Engineer: The target is a lysozyme from Candidatus Pelagibacter sp. TMED64, possibly just one domain of it. The site is mostly helical, with hydrophobic side chains set among charged ones.

The target sequence is MNRDLVELIKEDEGCRLDMYKDTVNVWTIGYGHNLEEGIDQETAEFILSRDLEKHASELDRHKPKWRELPDNVQLVVLSMQFNMGWNRFSKFVKFWEAIENRSWAEAGRQMENSKWWNQVKTRGPKLRKILEESVEI

The starting design, an 80-residue minibinder, is SEEDRRELGELRNYYFILLAIVLTRRLRGASPGEREKIIARIESLRARVERLEARSPALREEAEALRRRVERLIAKARAQ

A model of the two together, with the target as the first chain:
């Protein structure tokens, strides 16, 4: 495929960034993508990567040193941000204090001592185990 | 360049996706077939990072740091 075909399709289909129903009542987005067909694994992971970039940018703005944390801790922090968004995650004051002091066990206790913990099922305990795993490098 | 910076961000995000898979698999256990598939994906990521490292002098140190993290992840996956 070449750029001429891509540009023709873009021009003909237009681009809608919100979900809409097309003329035959099919859920559609972007340049004519049929949402009712679903997506493949590679597309799902690309979308996830883009969403993670947005959430990582929120952390960069509000907690710029989060990228200096150990990788397992960065994973947990990004996962919690992805799940809650910054408005909720910013209110985890004691959790963030523990993270910034590199007190992983205390950070885990603060995860358990939260309304978020009671709202998630297995995700909380799983992320806590990852947080407390020693991955020093 | 801006394109290279964007690609570095994408590769870093794929690293975290694969890290999550490896750490989650470690907690629950997994079949040998899953391990080899995961390792293959991590090696593919390493190759992409190496190409970025080679072609972008401006990002070389950041790409090198990511490559080392990816190499450690391969070792961790193989140890499972």
């Amino acid at each position: 495929m070449n750029r001429d075909l891509v540009e023709l399709i873009k021009e003909d289909e237009g681009c809608r960034l919100d979900m809409y129903k097309d003329t035959v009542n099919v859920w559609t987005i972007g340049y004519g993508h049929n949402l009712e067909e679903g997506i493949d694994q590679e597309t799902a992971e690309f979308i996830l990567s883009r969403d993670l970039e947005k959430h990582a940018s929120e952390l960069d703005r509000h907690k710029p040193k989060w990228r200096e944390l150990p990788d397992n801790v960065q994973l947990v922090v990004l996962s919690m941000q992805f799940n809650m968004g910054w408005n909720r995650f910013s209110k985890f004051v004691k959790f963030w204090e523990a993270i910034e002091n590199r007190s992983w066990a205390e950070a885990g206790r603060q995860m358990e001592n939260s309304k978020w913990w009671n709202q998630v099922k297995t995700r909380g305990p799983k992320l806590r185990k990852i947080l407390e795993e020693s991955v020093e490098i | 360049s801006e394109e290279d910076r964007r690609e570095l961000g994408e590769l870093r995000n794929y690293y975290f996706i694969l890290l999550a898979i490896v750490l989650t698999r470690r907690l629950r256990g997994a079949s040998p077939g899953e391990r080899e598939k995961i390792i293959a994906r991590i090696e593919s990521l390493r190759a992409r990072v190496e190409r970025l490292e080679a072609r972008s002098p401006a990002l070389r140190e950041e790409a090198e740091a990511l490559r080392r993290r990816v190499e450690r992840l391969i070792a961790k996956a193989r140890a499972q």

Analyst: The binder's first helix makes most of the contacts, with help from the second and third. None of these binders has been made or tested; structures and binding effects alike are predictions.

Engineer: Each candidate is compared with the template, the best design so far. Binder Ile17, in helix 1, packs against target Leu48 and Leu52. Is I17M affinity-enhancing, affinity-reducing or affinity-neutral?

Analyst: Affinity-neutral, as predicted, so the template stays. Methionine reaches the same leucines, suggesting that either hydrophobic shape serves. Elsewhere, binder Arg12 is no longer close to target Arg67.

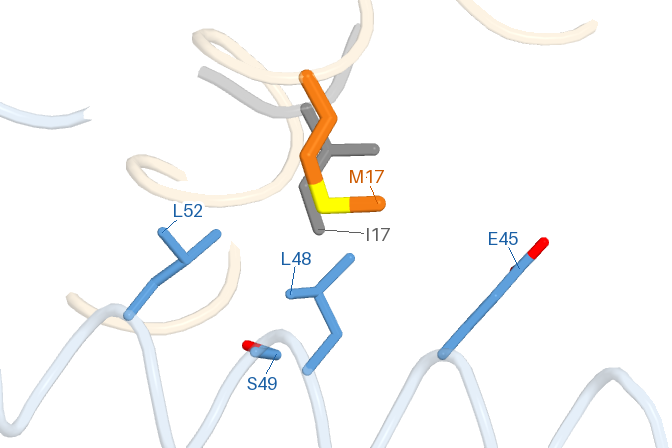
I17M near target Glu45, Leu48, Ser49 and Leu52, with the old side chain gray, the new one orange and target residues blue. The close-ups each come from a single predicted structure, whose polar contacts are dashed; the text counts only contacts that most of the models share.

Engineer: Binder Thr24, in helix 1, only grazes target Lys126. In the model, does T24G tighten or loosen the complex?

Analyst: Neither; the modelled complex is about as tight, and threonine stays. Glycine also just brushes Lys126, so there was probably little to lose.

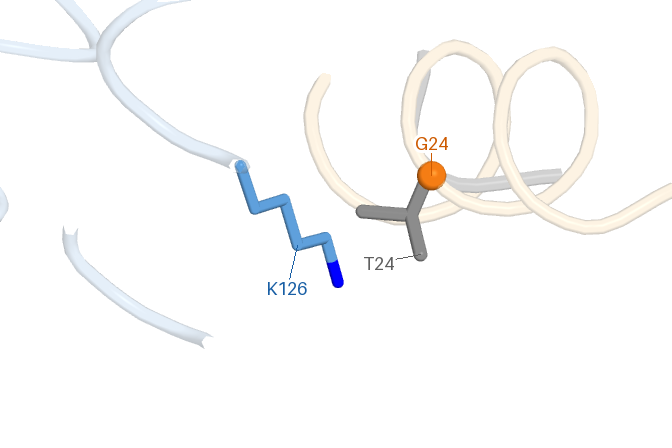
T24G beside target Lys126.

Engineer: Binder Phe16, in helix 1, rests against target Gln74 and Leu75. Does F16I give the target a stronger partner?

Analyst: No, a weaker one is predicted, with no reliable placement on the target. The smaller, branched isoleucine probably cannot cover the surface that the flat ring does.

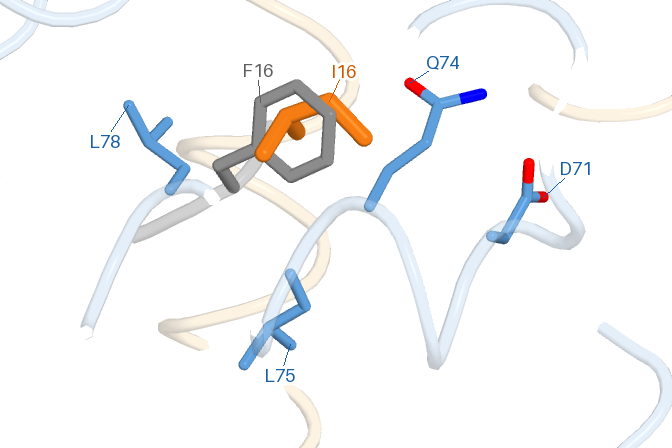
F16I with target Asp71, Gln74, Leu75 and Leu78.

Engineer: Further along helix 1, binder Leu23 contacts target Ile130, and binder Leu27 contacts target Lys129. Do L23Y and L27P together weaken or strengthen the grip?

Analyst: They weaken the predicted grip, and the binding pose becomes uncertain. Tyrosine may crowd the interface and proline may disrupt the helix, but their effects cannot be separated.

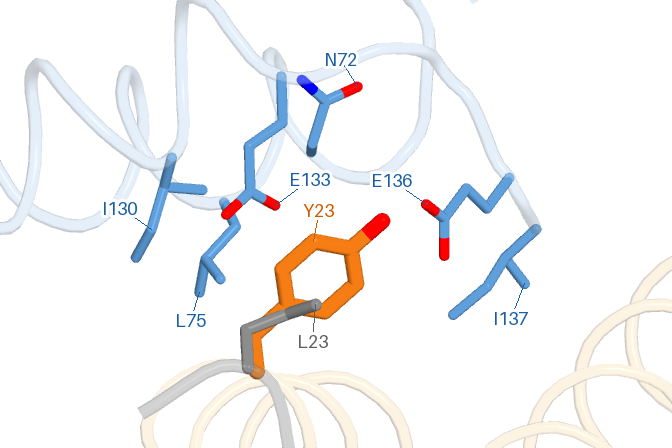
L23Y with target Asn72, Leu75, Ile130 and Glu133.

Engineer: Binder Leu19, in helix 1, lies against target Asp71 and Leu75. How would you categorise L19A?

Analyst: Strongly affinity-reducing in the prediction, with no trustworthy pose. Alanine probably leaves a gap in the middle of the interface where leucine fits snugly.

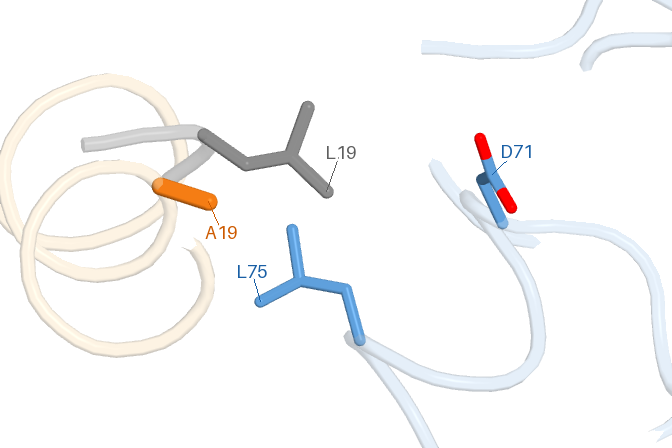
L19A beside target Asp71 and Leu75.

Engineer: Does L23A, which shortens the binder leucine touching target Ile130, tighten or loosen the complex?

Analyst: It loosens the modelled complex, and the binder has no clear placement. This substitution isolates Leu23, whose hydrophobic reach toward Ile130 appears to matter.

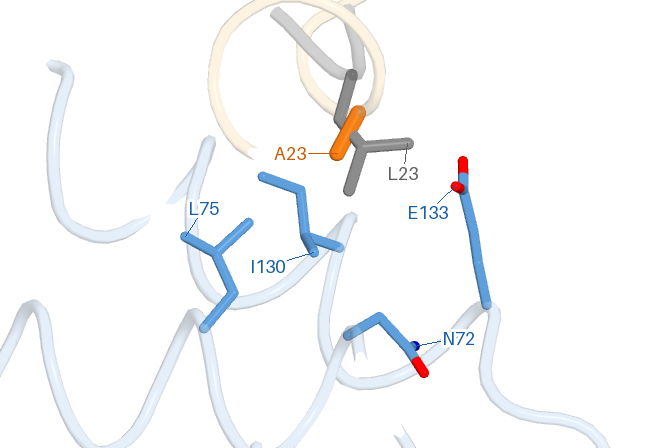
L23A with target Asn72, Leu75, Ile130 and Glu133.

Engineer: Binder Leu19 touches target Asp71 and Leu75, while binder Arg69, in helix 3, forms a salt bridge with that aspartate. Do L19V and R69K make a stronger partner?

Analyst: No, a much weaker one is predicted, without a dependable pose. Valine is shorter than leucine and less suited to a helix, and lysine offers fewer hydrogen-bond donors than arginine. Either could be responsible.

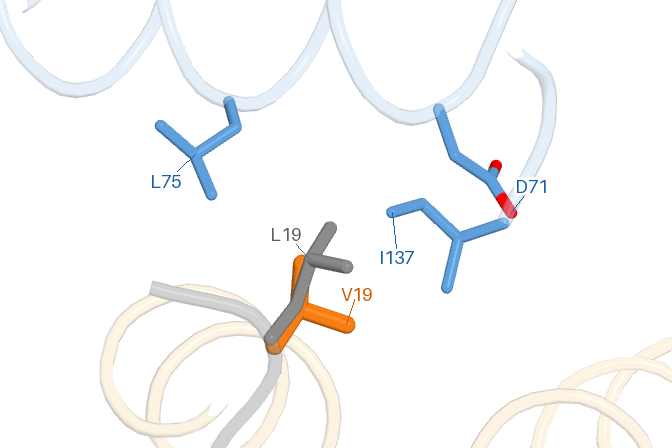
L19V with target Asp71, Leu75 and Ile137.

Engineer: Binder Asn13, in helix 1, hydrogen-bonds to the backbone of target Ser49 and leans on target Leu52. Does N13R weaken or strengthen the grip?

Analyst: It weakens the computed grip and leaves the pose unresolved. Arginine may be too large for a spot so near the target's backbone.

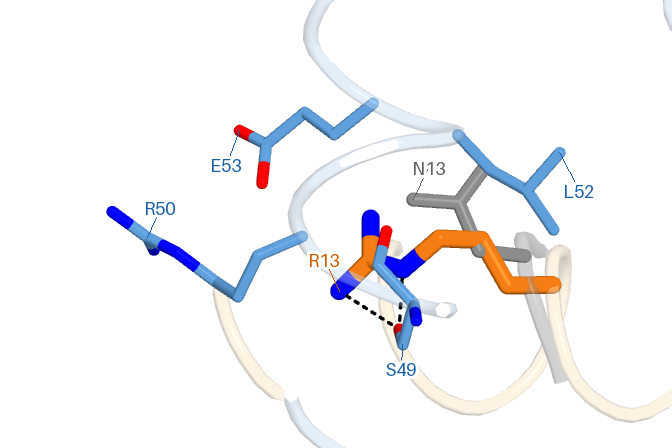
N13R with target Ser49, Arg50, Leu52 and Glu53.

Engineer: Binder Arg12, in helix 1, sits close to another positive charge, target Arg67. Which category does R12F fall into?

Analyst: Affinity-reducing, by prediction, with no convincing pose. Removing a like charge might seem helpful, and the contacts do not explain the loss.

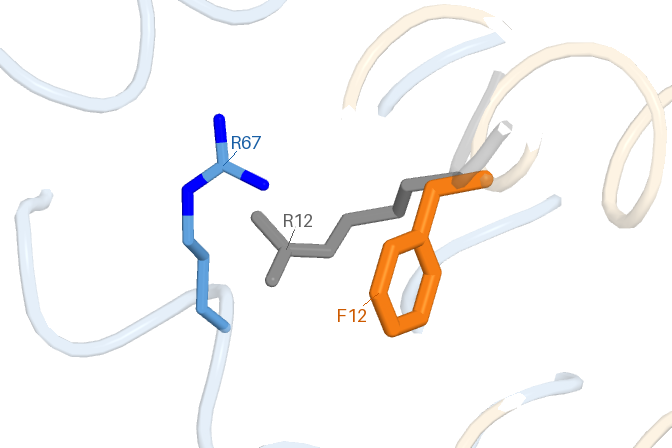
R12F beside target Arg67.

Engineer: Binder Arg41, in helix 2, forms a salt bridge with target Glu45, and binder Lys76, in helix 3, skims target Val135. Do R41Y and K76S tighten or loosen the complex?

Analyst: They loosen the modelled complex greatly, and no reliable pose emerges. Tyrosine cannot make that salt bridge, a plausible cause, though the serine may contribute too.

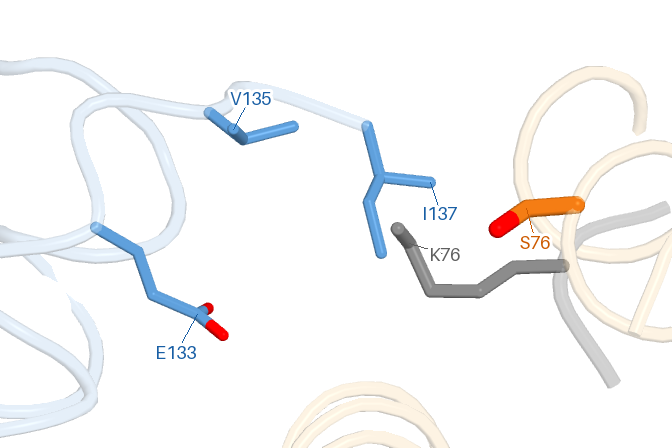
K76S with target Glu133, Val135 and Ile137.

Engineer: Suppose R41Y, at the binder's bridge to target Glu45, comes with K76R, near target Val135. Is that a stronger partner than the template?

Analyst: No, a far weaker one is predicted, again with an uncertain pose. Keeping a positive charge at binder position 76 brings no rescue. That points toward the shared R41Y, although it is not tested alone.

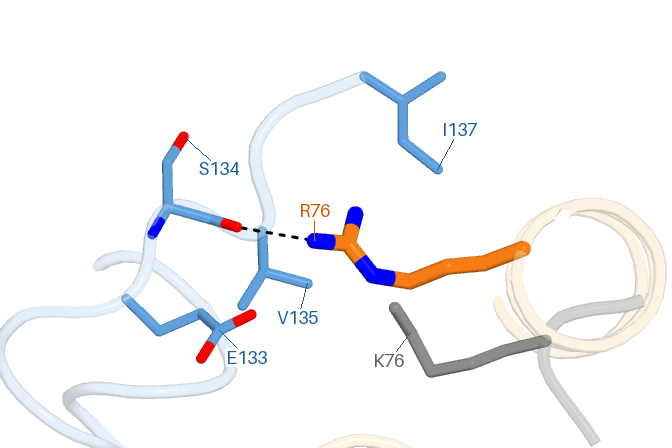
K76R with target Glu133, Ser134, Val135 and Ile137.

Engineer: In helix 1, binder Tyr15 packs against target Asp71 and hydrogen-bonds to it, while binder Arg26 pairs with target Glu133. Do Y15F and R26E weaken or strengthen the grip?

Analyst: Neither; the predicted grip is essentially unchanged, and the template stays. Binder Phe15 keeps the packing without the hydrogen bond, and Glu26 has no lasting target contact. Binder Phe16 gains contact with target Trp66. The lost polar contacts seem dispensable, unless that gain offsets them.

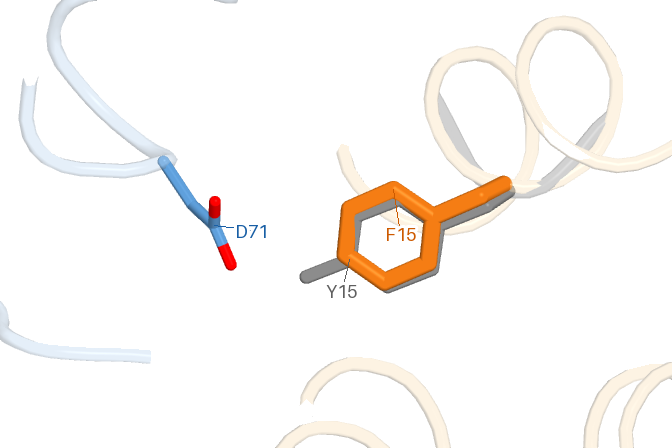
Y15F beside target Asp71.

Engineer: Binder Ile17 touches target Leu48 and Leu52, and binder Ala20, also in helix 1, touches target Leu75. How do you categorise I17M with A20D?

Analyst: Affinity-enhancing in the prediction, and this candidate becomes the template. Methionine keeps the leucine contacts. Aspartate still packs on Leu75 and adds a salt bridge to target Arg123. Since I17M alone is neutral, the gain probably comes from placing an acid within reach of the target's positive charge.

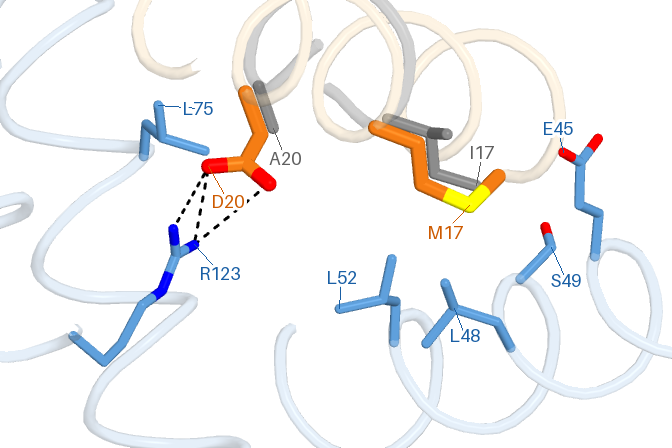
I17M and A20D with target Glu45, Leu48, Ser49, Leu52, Leu75 and Arg123.

Engineer: In this template, binder Lys76 lies against target Ile137. Does K76I tighten or loosen the complex?

Analyst: It tightens the modelled complex and joins I17M and A20D in the template. The contact is still with Ile137, but a fully hydrophobic side chain probably suits that neighbour better than a flexible, charged one.

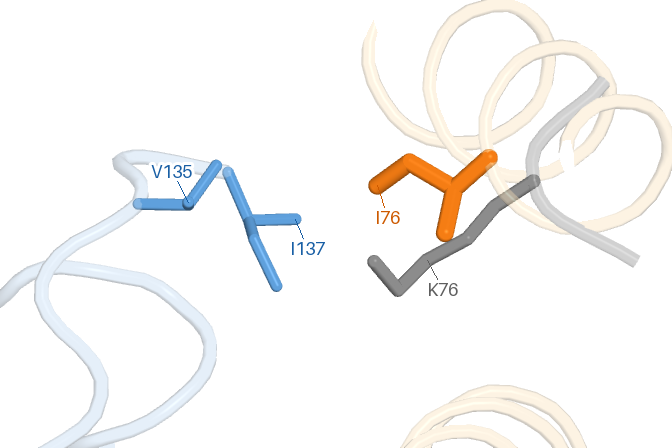
K76I beside target Val135 and Ile137.

Engineer: Binder Leu19 still contacts target Asp71 and Leu75. Does L19M give the target a stronger partner?

Analyst: No, a much weaker one is predicted. Methionine keeps those contacts and reaches target Ile137. Binder Arg69 gains packing on Asp71, while binder Leu27 loses touch with target Lys129. These shifts hardly explain so large a drop, but alongside the alanine and valine results they suggest that leucine's particular shape matters.

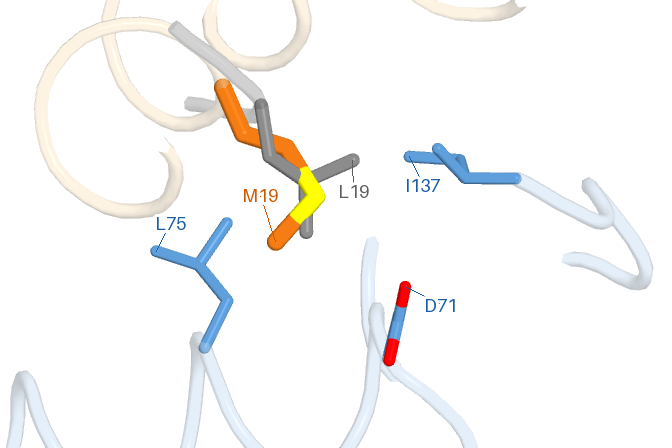
L19M with target Asp71, Leu75 and Ile137.

Engineer: Binder Arg69 has its salt bridge to target Asp71. Does R69K by itself weaken or strengthen the grip?

Analyst: It weakens the predicted grip greatly. Lysine still forms the bridge and also packs on Asp71, so charge alone is evidently insufficient; arginine's reach and hydrogen-bond geometry may be what count. This substitution could also account for the earlier loss alongside L19V, leaving valine's own effect unknown.

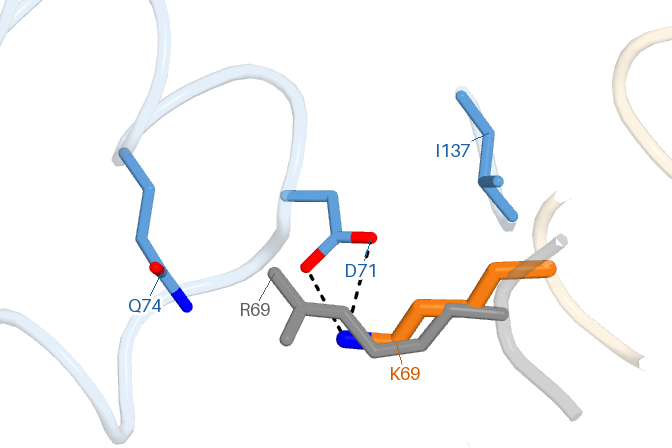
R69K with target Asp71, Gln74 and Ile137.

Engineer: Binder Asn13 now hydrogen-bonds to target Ser49, including its backbone, and packs against Ser49 and Leu52. Which category fits N13G?

Analyst: Strongly affinity-enhancing, as computed, so it enters the template. Glycine makes only faint contact with those residues, but binder Glu10 now packs against target Phe46 and Arg50 and forms a salt bridge with the arginine. Removing the side chain may let the helix settle closer, which also fits the poor result with bulky N13R.

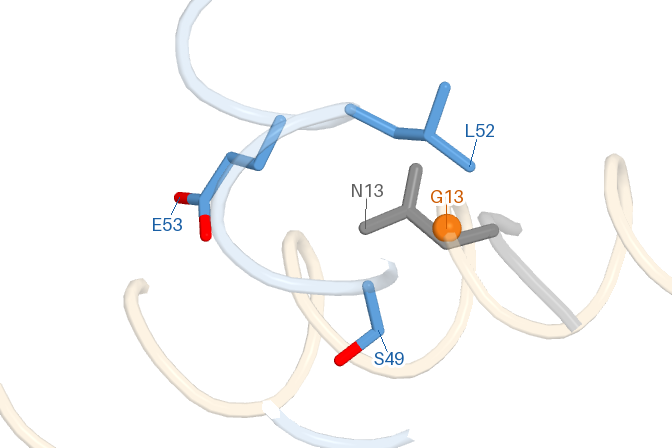
N13G with target Ser49, Leu52 and Glu53.

Engineer: Binder Arg72, in helix 3, lightly brushes target Asp71 and Ile137. Does R72L tighten or loosen the complex?

Analyst: It loosens the modelled complex greatly, leaving no dependable pose, so arginine stays. Such slight contacts do not explain this, though a positive charge near Asp71 may help at a distance.

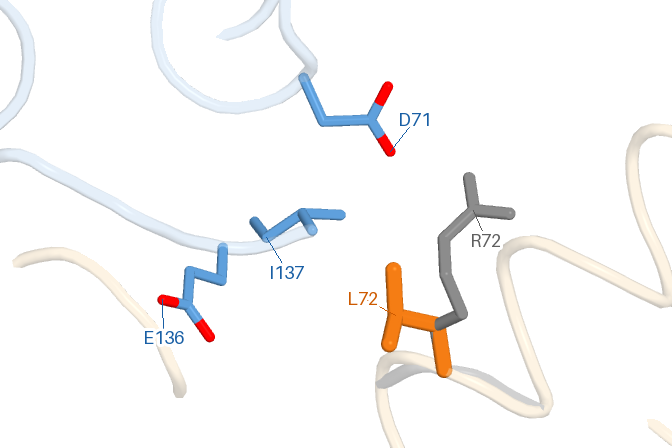
R72L laid onto the template's pose, with target Asp71, Glu136 and Ile137.

Engineer: Which design comes out best overall?

Analyst: The one carrying N13G, I17M, A20D and K76I. It is predicted to bind far better than the starting design, and its interface is modelled with confidence.

Its sequence is SEEDRRELGELRGYYFMLLDIVLTRRLRGASPGEREKIIARIESLRARVERLEARSPALREEAEALRRRVERLIAIARAQ

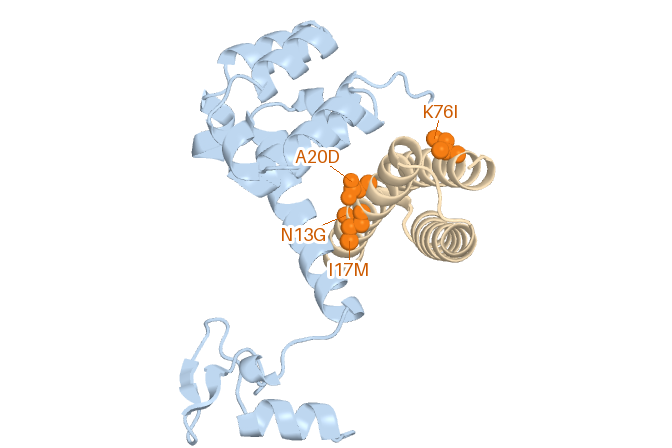
The whole final complex, with the target pale blue, the binder pale orange and side chains that differ from the start as orange spheres.

Engineer: What does this target want from a binder?

Analyst: The predictions favor a helix with well-fitted hydrophobic side chains. Binder Phe16 covers target Trp66, Gln74, Leu75 and Leu78, binder Leu19 meets target Asp71 and Leu75, and binder Leu23 meets target Asn72 and Ile130. Binder position 17 accepts isoleucine or methionine, and position 76 prefers isoleucine to lysine against target Ile137. Glycine is favored at binder position 13, apparently letting Glu10 reach target Phe46 and Arg50.

Around that packing, they favor complementary charges. Binder Asp20 faces a basic patch, pairing with target Arg123 when introduced and with Lys126 in the final model. Binder Arg69 pairs with target Asp71 and hydrogen-bonds to Gln74, and binder Arg41 pairs with target Glu45, though the evidence for Arg41 comes only from paired substitutions.

On the binder, the predictions argue against bulk at position 13, smaller side chains at 16, 19 or 23, methionine at 19 and lysine at 69. They also favor keeping Arg12 and Arg72 over the hydrophobic replacements tried, even though their contacts give little reason to expect it.